Reading mutations in a minibinder for CpxP

The target is the periplasmic repressor CpxP from Tatumella.

Target sequence: MRHIIVIALSSLVFAGQVSAKCDGMMEDKMEQKIPVAADSMAQNSQNHMFDGIELSEQQRQQMRDLMYQARHVRSGMTFSDIEKMHDLETAKDFNESAVRAQVEKMAEIHASEQVEMSKVRHQMYNLLTADQKAVLQKNFELRMENIRSVSRLP

Starting binder sequence: SPLSLREEVIESASINFGLSPSVVEEMLAVDDDDDDDEGESISYRYLRLQVKDYASLFEQVFDDDD

Predicted structure:
Amino acid sequence: MRHIIVIALSSLVFAGQVSAKCDGMMEDKMEQKIPVAADSMAQNSQNHMFDGIELSEQQRQQMRDLMYQARHVRSGMTFSDIEKMHDLETAKDFNESAVRAQVEKMAEIHASEQVEMSKVRHQMYNLLTADQKAVLQKNFELRMENIRSVSRLP
Amino acid sequence: SPLSLREEVIESASINFGLSPSVVEEMLAVDDDDDDDEGESISYRYLRLQVKDYASLFEQVFDDDD
Repeated sequence: MRHIIVIALSSLVFAGQVSAKCDGMMEDKMEQKIPVAADSMAQNSQNHMFDGIELSEQQRQQMRDLMYQARHVRSGMTFSDIEKMHDLETAKDFNESAVRAQVEKMAEIHASEQVEMSKVRHQMYNLLTADQKAVLQKNFELRMENIRSVSRLP
Repeated sequence: SPLSLREEVIESASINFGLSPSVVEEMLAVDDDDDDDEGESISYRYLRLQVKDYASLFEQVFDDDD
């Protein structure tokens, strides 16, 4: 039942995190669009962040080590947390403060796990040379231009 | 091992992004041409693109050179 549990938790945490963080950055550069279809080589770069970055054999080995290390990060979520949400949501009365406390606990667990995974991805970034980092930044900027051009307009 | 490269990619991305394997599989199945018009939130779309980036990187580093 990992599928069901992850979907339910993702729905709660995803909605909270997504709505809080993105709006300000996206509006600053909406007017600088580059049509995706206008440049097939730029389109390939926009498809994947690491396009145009050739990793050395040592970098590949270190990337594999980091990906392997990330598999050992343990979840702080327990079956008790899931059972508590069920009990609160099926109780005779809705106890808002108890629900908030449990939701906040579960959100903190998820945030801690995501910080650990962000740290792993940060370590991967720092395996890159300065020139590779510049390519990654260019790919990110092109991606953001593409996202702005196809997003729902305010 | 019994897992294909595709299954290894899905498992690794699932762990890295805290998503179920079936959500990762669905994200990886979205064609690049169709990735924009489905009423998807901008943050969810960015997450899907990050998952695709991770999958591409995983395949690059776990495939031996030709």

Every structure and binding outcome here comes from computation, and none has been measured in an experiment.

Binder residue V23, in helix 2, has no steady contact with the target. If only predicted gains in binding count, does V23E qualify?

Prediction: It doesn't; binding drops sharply, and no reliable pose emerges. The contacts don't explain this, though a charge here might disturb the binder's own packing. The starting design remains the incumbent, the best so far.

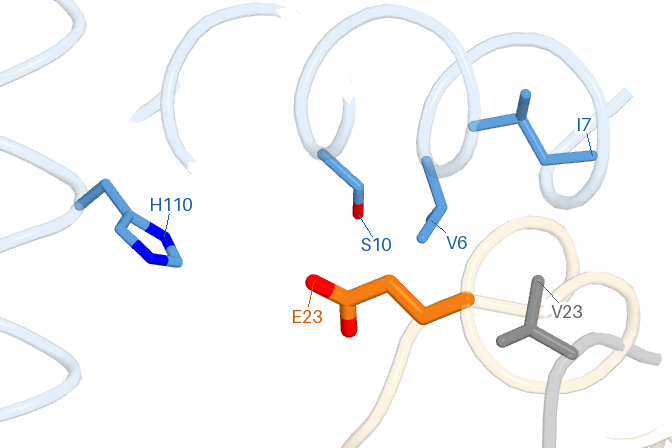
V23E overlaid on the earlier pose near target V6, I7, S10 and H110, with the old side chain gray, the new one orange and target residues blue. Only one of the repeated predictions is pictured each time, with dashes for its possible hydrogen bonds; the text goes by what most predictions agree on, which may be fewer bonds.

Binder E59, in helix 3, also lacks a steady partner. Does E59Y make the modelled binder stickier?

Prediction: No, about equally sticky. The pose shifts, but the tyrosine finds no lasting contact either, which probably explains the indifference. The incumbent stays.

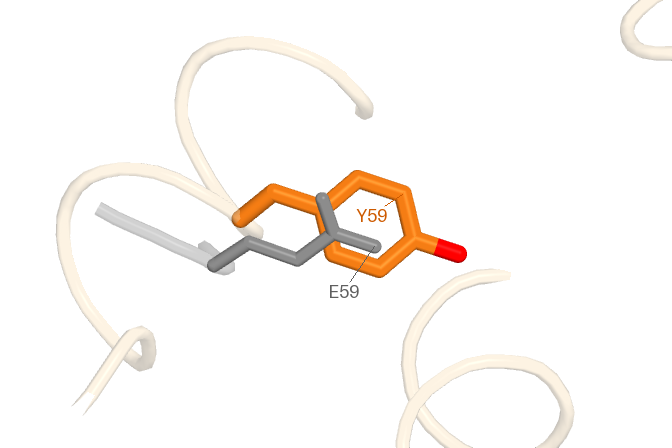
E59Y, with no target residue close enough to draw.

In binder helix 3, S43 has no steady contact, while Q60 rests against target L55 and hydrogen-bonds through its backbone to target R60. Is predicted binding preserved, improved or reduced following S43V and Q60D?

Prediction: Greatly reduced, with no dependable pose. A shorter, charged aspartate may sit poorly beside target L55, but either mutation could be responsible.

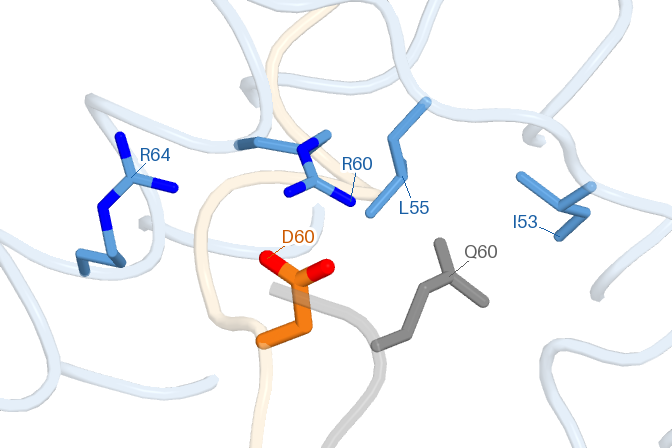
Q60D overlaid on the earlier pose, with target I53, L55, R60 and R64.

Also in helix 3, binder Q50 grazes target R143, and binder Y54 lies against target M67. Does the Q50E, Y54W variant show enhanced predicted affinity over the incumbent?

Prediction: Yes, greatly enhanced, and it becomes the incumbent. E50 has no steady contact, while W54 nestles against target F50, R121 and M124. As the pose shifts, binder D53 reaches target F50 and binder S12 hydrogen-bonds to target R71, although binder L57 leaves target M67. The broad indole ring plausibly fills a largely hydrophobic patch, but this pair alone cannot apportion the credit.

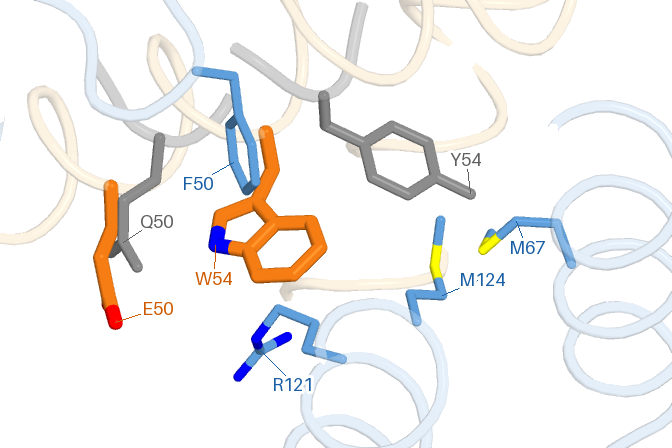
Y54W and Q50E, with target F50, M67, R121 and M124.

Binder W54 now lies against target F50, R121 and M124. Does W54R qualify as a predicted improvement?

Prediction: It doesn't; binding falls steeply, and the model cannot place the binder with confidence. Arginine probably lacks the broad nonpolar face this patch suits, and it would bring positive charge close to target R121.

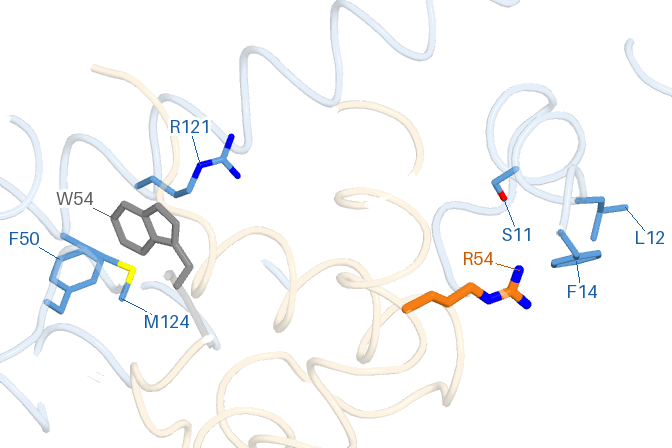
W54R overlaid on the earlier pose, with target residues including F50, R121 and M124.

Binder N16, in helix 1, touches and hydrogen-bonds to target R121. Binder Q60 leans on target L55 and hydrogen-bonds to the backbone of target I53 and L55. Do N16D and Q60W make the modelled binder stickier?

Prediction: No, far less sticky, with no trustworthy pose. Tryptophan cannot reproduce glutamine's amide hydrogen bonding, and aspartate adds a charge that may be costly to bury. Their effects cannot be separated.

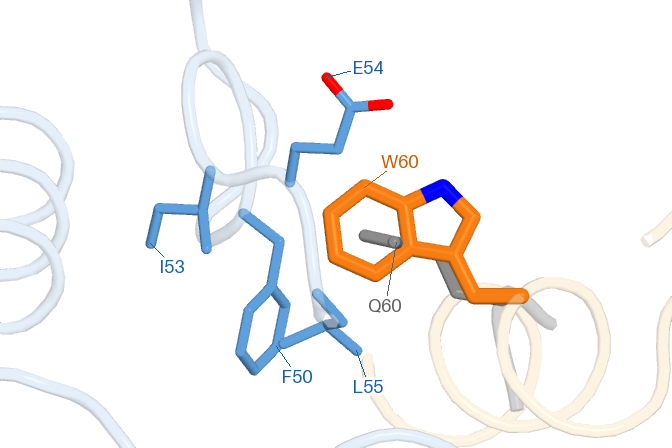
Q60W, with target F50, I53, E54 and L55.

The incumbent still has N16 bonded to target R121. Is predicted binding preserved, improved or reduced following N16Y alone?

Prediction: Greatly reduced. Y16 spreads over target M117, V120, R121 and M124, but the hydrogen bonds to R121 disappear, and binder F17 and F62 lose contacts as the pose moves. The ring may be too bulky to fit without displacing its neighbours.

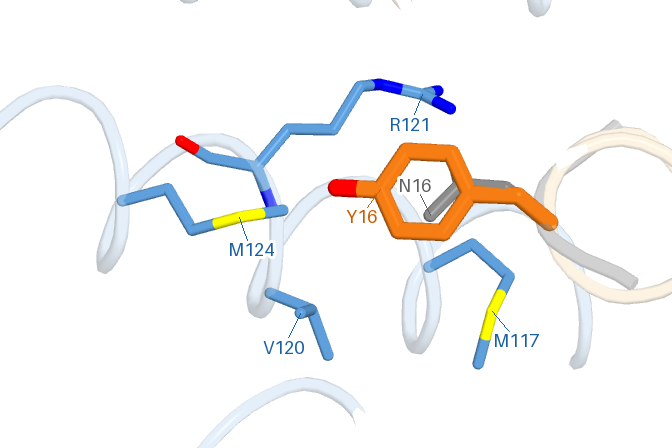
N16Y, with the old binder overlaid on the new pose beside target M117, V120, R121 and M124.

Binder E11, in helix 1, lies against target R71, and binder loop residue E40 brushes target S19. Does the E11K, E40N variant show enhanced predicted affinity?

Prediction: No, greatly diminished. K11 only skims target R71, N40 has no steady partner, and binder S12 loses its hydrogen bond to that arginine. Charge repulsion from the lysine is a plausible cause, though E40N may contribute.

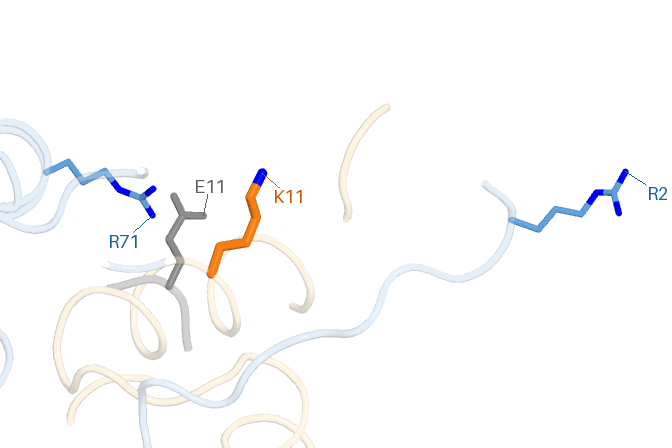
E11K, with target R2 and R71.

Binder loop residue D31 has no steady contact, whereas binder F62, late in helix 3, covers target R64, M67 and Y68. Do D31Q and F62S qualify as a predicted gain?

Prediction: They don't; binding drops sharply. Q31 remains unengaged, S62 scarcely reaches target R64, and the shifted pose breaks the salt bridge from binder E8 to target R71. Losing the ring's nonpolar surface is the likelier cause, although it is not tested alone.

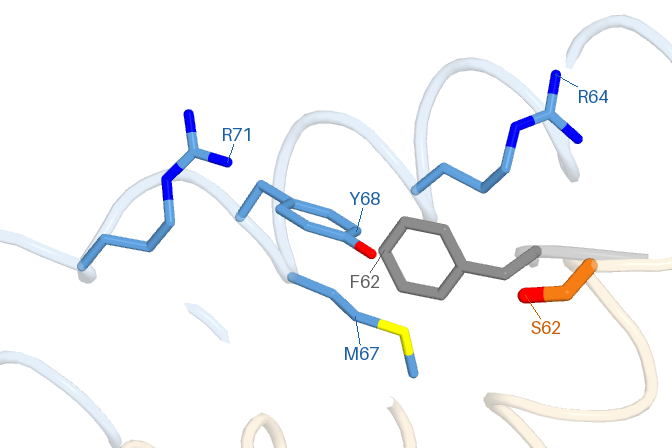
F62S, with target R64, M67, Y68 and R71.

Binder W54 contacts target F50, R121 and M124. With E50 retained, does W54Y make the modelled binder stickier?

Prediction: No, far less sticky, and no convincing pose is found. This undoes just one of the earlier pair of mutations, so Q50E cannot deliver that gain alone. The patch appears to need tryptophan's larger ring system, beyond mere aromatic character.

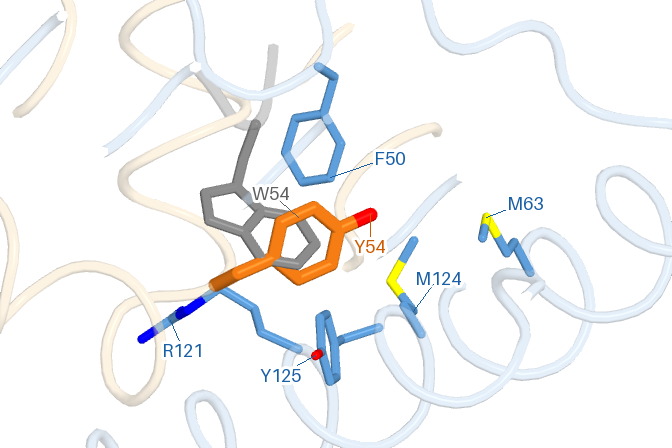
W54Y overlaid on the earlier pose, with target residues including F50, R121 and M124.

Binder I15, in helix 1, sits against target A70 and R71. Is predicted binding preserved, improved or reduced following I15A?

Prediction: Reduced. In a shifted pose, A15 still touches target R71 but no longer reaches A70. A methyl group probably leaves empty some of the space that isoleucine fills.

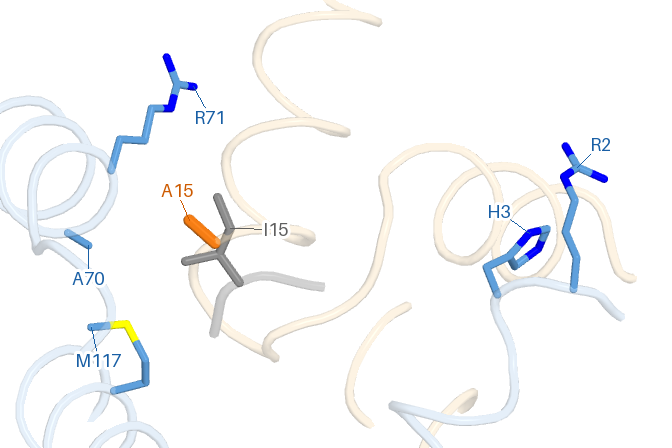
I15A, with target residues including A70, R71 and M117.

Binder D53, in helix 3, touches target M49 and F50, hydrogen-bonds to the M49 backbone and forms a salt bridge with target R143. Does the D53N variant show enhanced predicted affinity?

Prediction: No, greatly diminished. N53 keeps its interactions with target M49 but loses the salt bridge and the F50 contact. Since asparagine is nearly the same size, the missing negative charge is the likely reason.

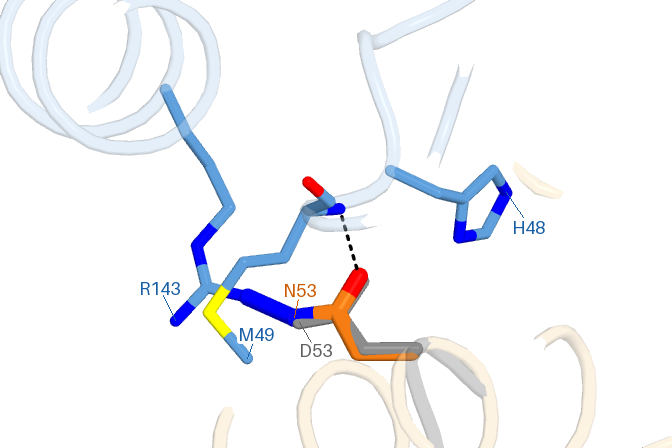
D53N, with the old binder overlaid on the new pose beside target H48, M49 and R143.

Binder I42, in helix 3, touches target L153, while D53 engages target M49, F50 and R143. Do I42V and D53E qualify as a predicted improvement?

Prediction: They don't; binding goes down. V42 has no steady contact. E53 keeps the salt bridge and backbone hydrogen bond, but touches target H48 in place of F50. Either change could account for the decline.

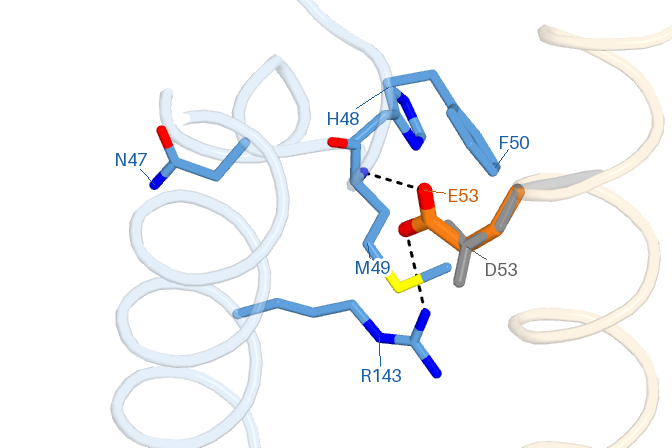
D53E, with the old binder overlaid on the new pose beside target N47, H48, M49, F50 and R143.

In the incumbent, binder V23 just grazes target S11, and binder loop residue V30 has no steady contact. Do V23T and V30I make the modelled binder stickier?

Prediction: No, about equally sticky, so neither is kept. T23 meets target F14, and I30 stays unengaged. Threonine is uncharged and shaped like valine, which may be why it is tolerated where glutamate was not.

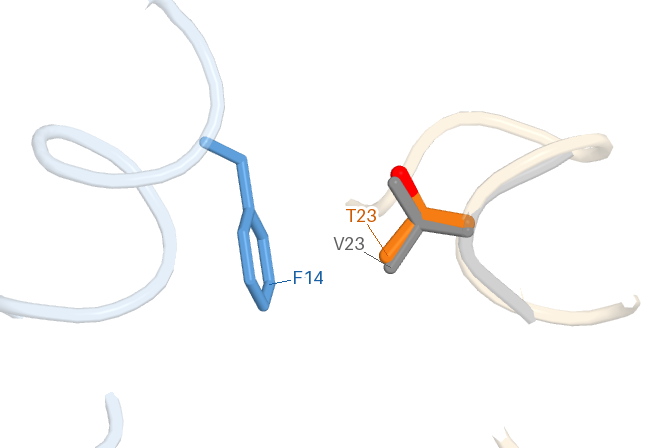
V23T, with the old binder overlaid on the new pose beside target F14.

Binder D53 still pairs with target R143 and touches target M49 and F50. Is predicted binding preserved, improved or reduced following D53E alone?

Prediction: Reduced. The salt bridge survives, but the F50 contact again goes, and binder I42 leaves target L153 even without being mutated. Glutamate's extra methylene probably nudges the helix out of position, so length seems to matter alongside charge.

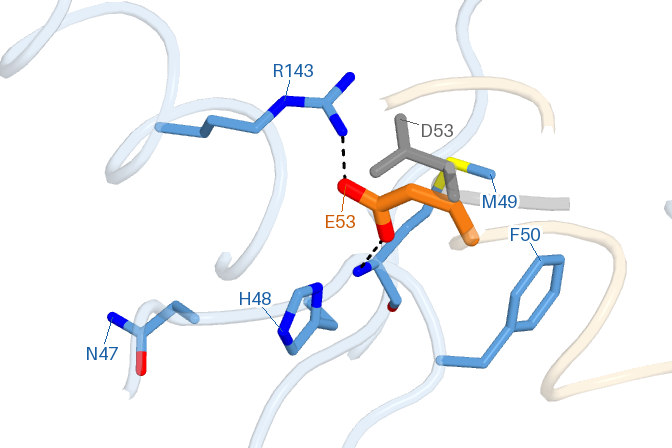
D53E, with target N47, H48, M49, F50 and R143.

In binder helix 1, S12 hydrogen-bonds to target R71. Binder F17 lies against target R121 and hydrogen-bonds through its backbone to target Q114. Does the S12V, F17H variant show enhanced predicted affinity?

Prediction: No, greatly diminished. V12 touches target M67 but has no hydroxyl to offer R71, and H17 makes only glancing contact with target Q114. The lost hydrogen bonds, the more polar ring or both could be responsible.

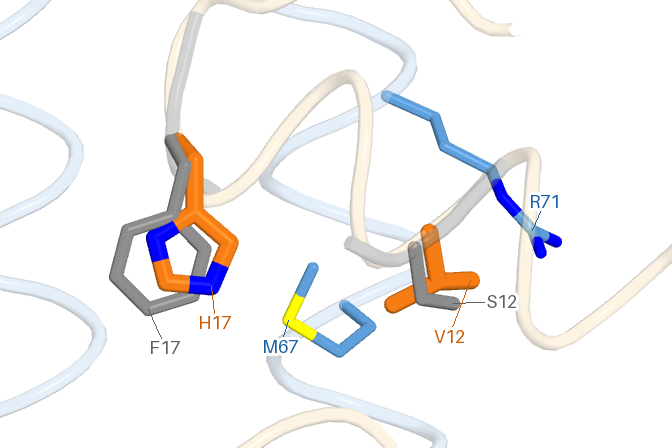
F17H and S12V, with the old binder overlaid on the new pose beside target M67 and R71.

Binder N16 touches target R121 and hydrogen-bonds to it through both side chain and backbone. Does N16L qualify as a predicted gain?

Prediction: It qualifies; binding goes up, and this variant becomes the incumbent. L16 gives up the side-chain hydrogen bond but keeps the backbone one, and settles against target V120 and R121. Binder I15 gains target M67, while binder F17 and I42 lose contacts. Leucine probably suits this partly greasy surface while staying near asparagine's size, unlike tyrosine.

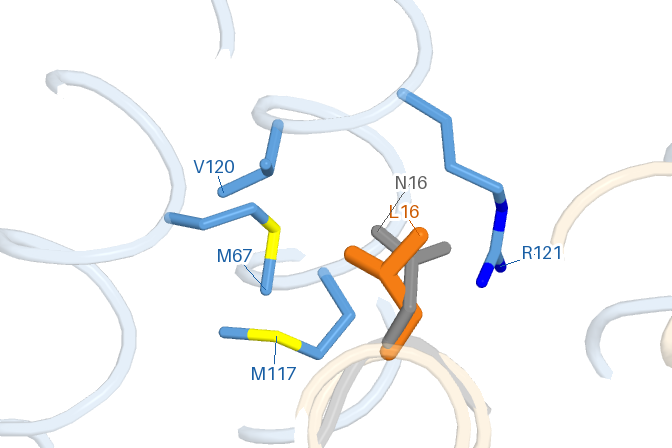
N16L, with the old binder overlaid on the new pose beside target M67, M117, V120 and R121.

Binder Y44, in helix 3, has no steady target contact. Does Y44Q make the modelled binder stickier?

Prediction: No, about equally sticky, and the incumbent stays. Q44 only brushes target A8, suggesting that this position contributes little to the interface.

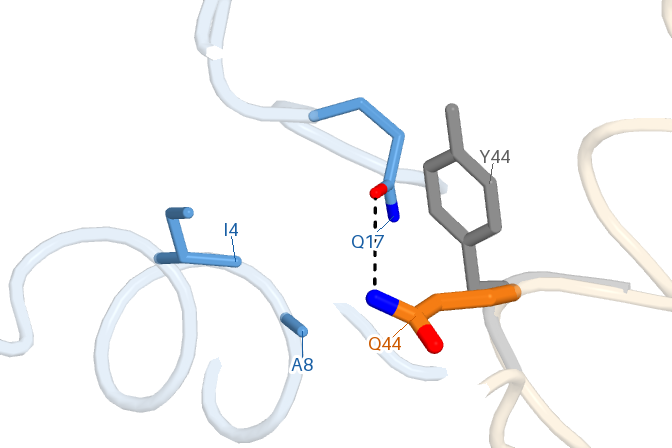
Y44Q, with the old binder overlaid on the new pose beside target I4, A8 and Q17.

Binder loop residue E38 lightly touches target K29 and E31, and binder F62 rests on target R64 and M67. Is predicted binding preserved, improved or reduced following E38L and F62L?

Prediction: Greatly reduced. L38 has no steady partner, while L62 keeps the phenylalanine's partners. In the shifted pose, binder E8 loses its salt bridge to target R71, though binder E11 gains one, and binder I15 and L16 lose packing. The smaller side chain at 62 may seat the binder differently, but E38L could also matter.

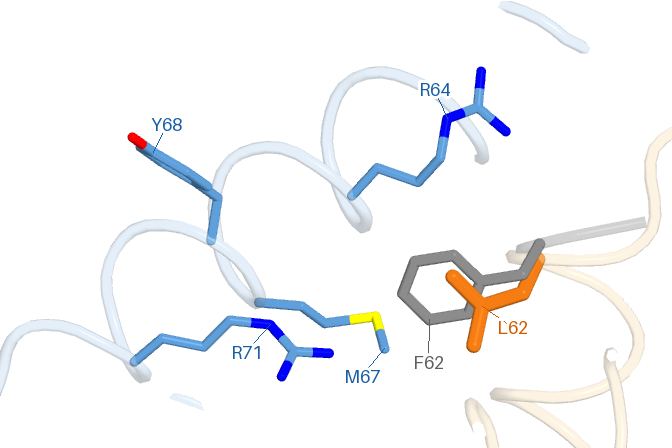
F62L, with target R64, M67, Y68 and R71.

The best design overall carries N16L, Q50E and Y54W. It is predicted to bind far better than the start, with a confidently modelled interface.

Final binder sequence: SPLSLREEVIESASILFGLSPSVVEEMLAVDDDDDDDEGESISYRYLRLEVKDWASLFEQVFDDDD

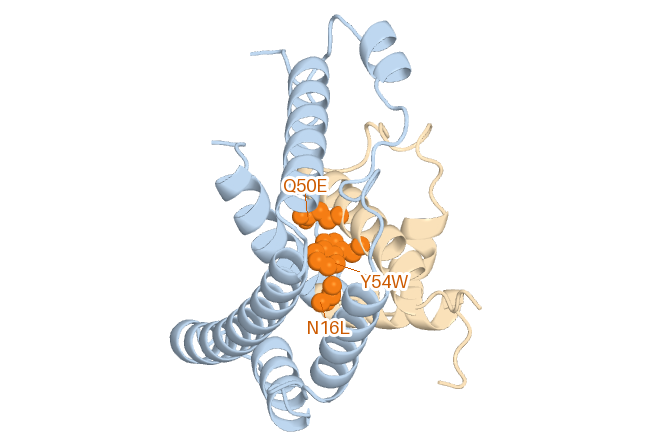
The final complex, with the target pale blue, the binder pale orange and side chains that differ from the start as orange spheres.

The predictions favor a binder that grips CpxP mainly through helices 1 and 3. The clearest preferences are tryptophan at binder position 54, against target F50, R121 and M124, and aspartate at 53, reaching target R143 and the M49 backbone. Helix 1 does best with medium-sized hydrophobic side chains: isoleucine at 15, against target M67, A70 and R71, and leucine at 16, against target V120 and R121.

Binder L57, F58 and V61 extend the nonpolar surface, and binder E8 pairs with target R71, though none of these is varied. Evidence from paired mutations tentatively favors keeping binder Q60 for hydrogen bonds to the target backbone and F62 for its ring.

The predictions argue against tyrosine or arginine at binder position 54, neutralizing or lengthening D53, shrinking I15, tyrosine at 16 and, less certainly, positive charge facing target R71. Peripheral positions such as 44 and 59 offer no computed gain, yet V23E shows that even a residue without steady target contacts can be costly to change.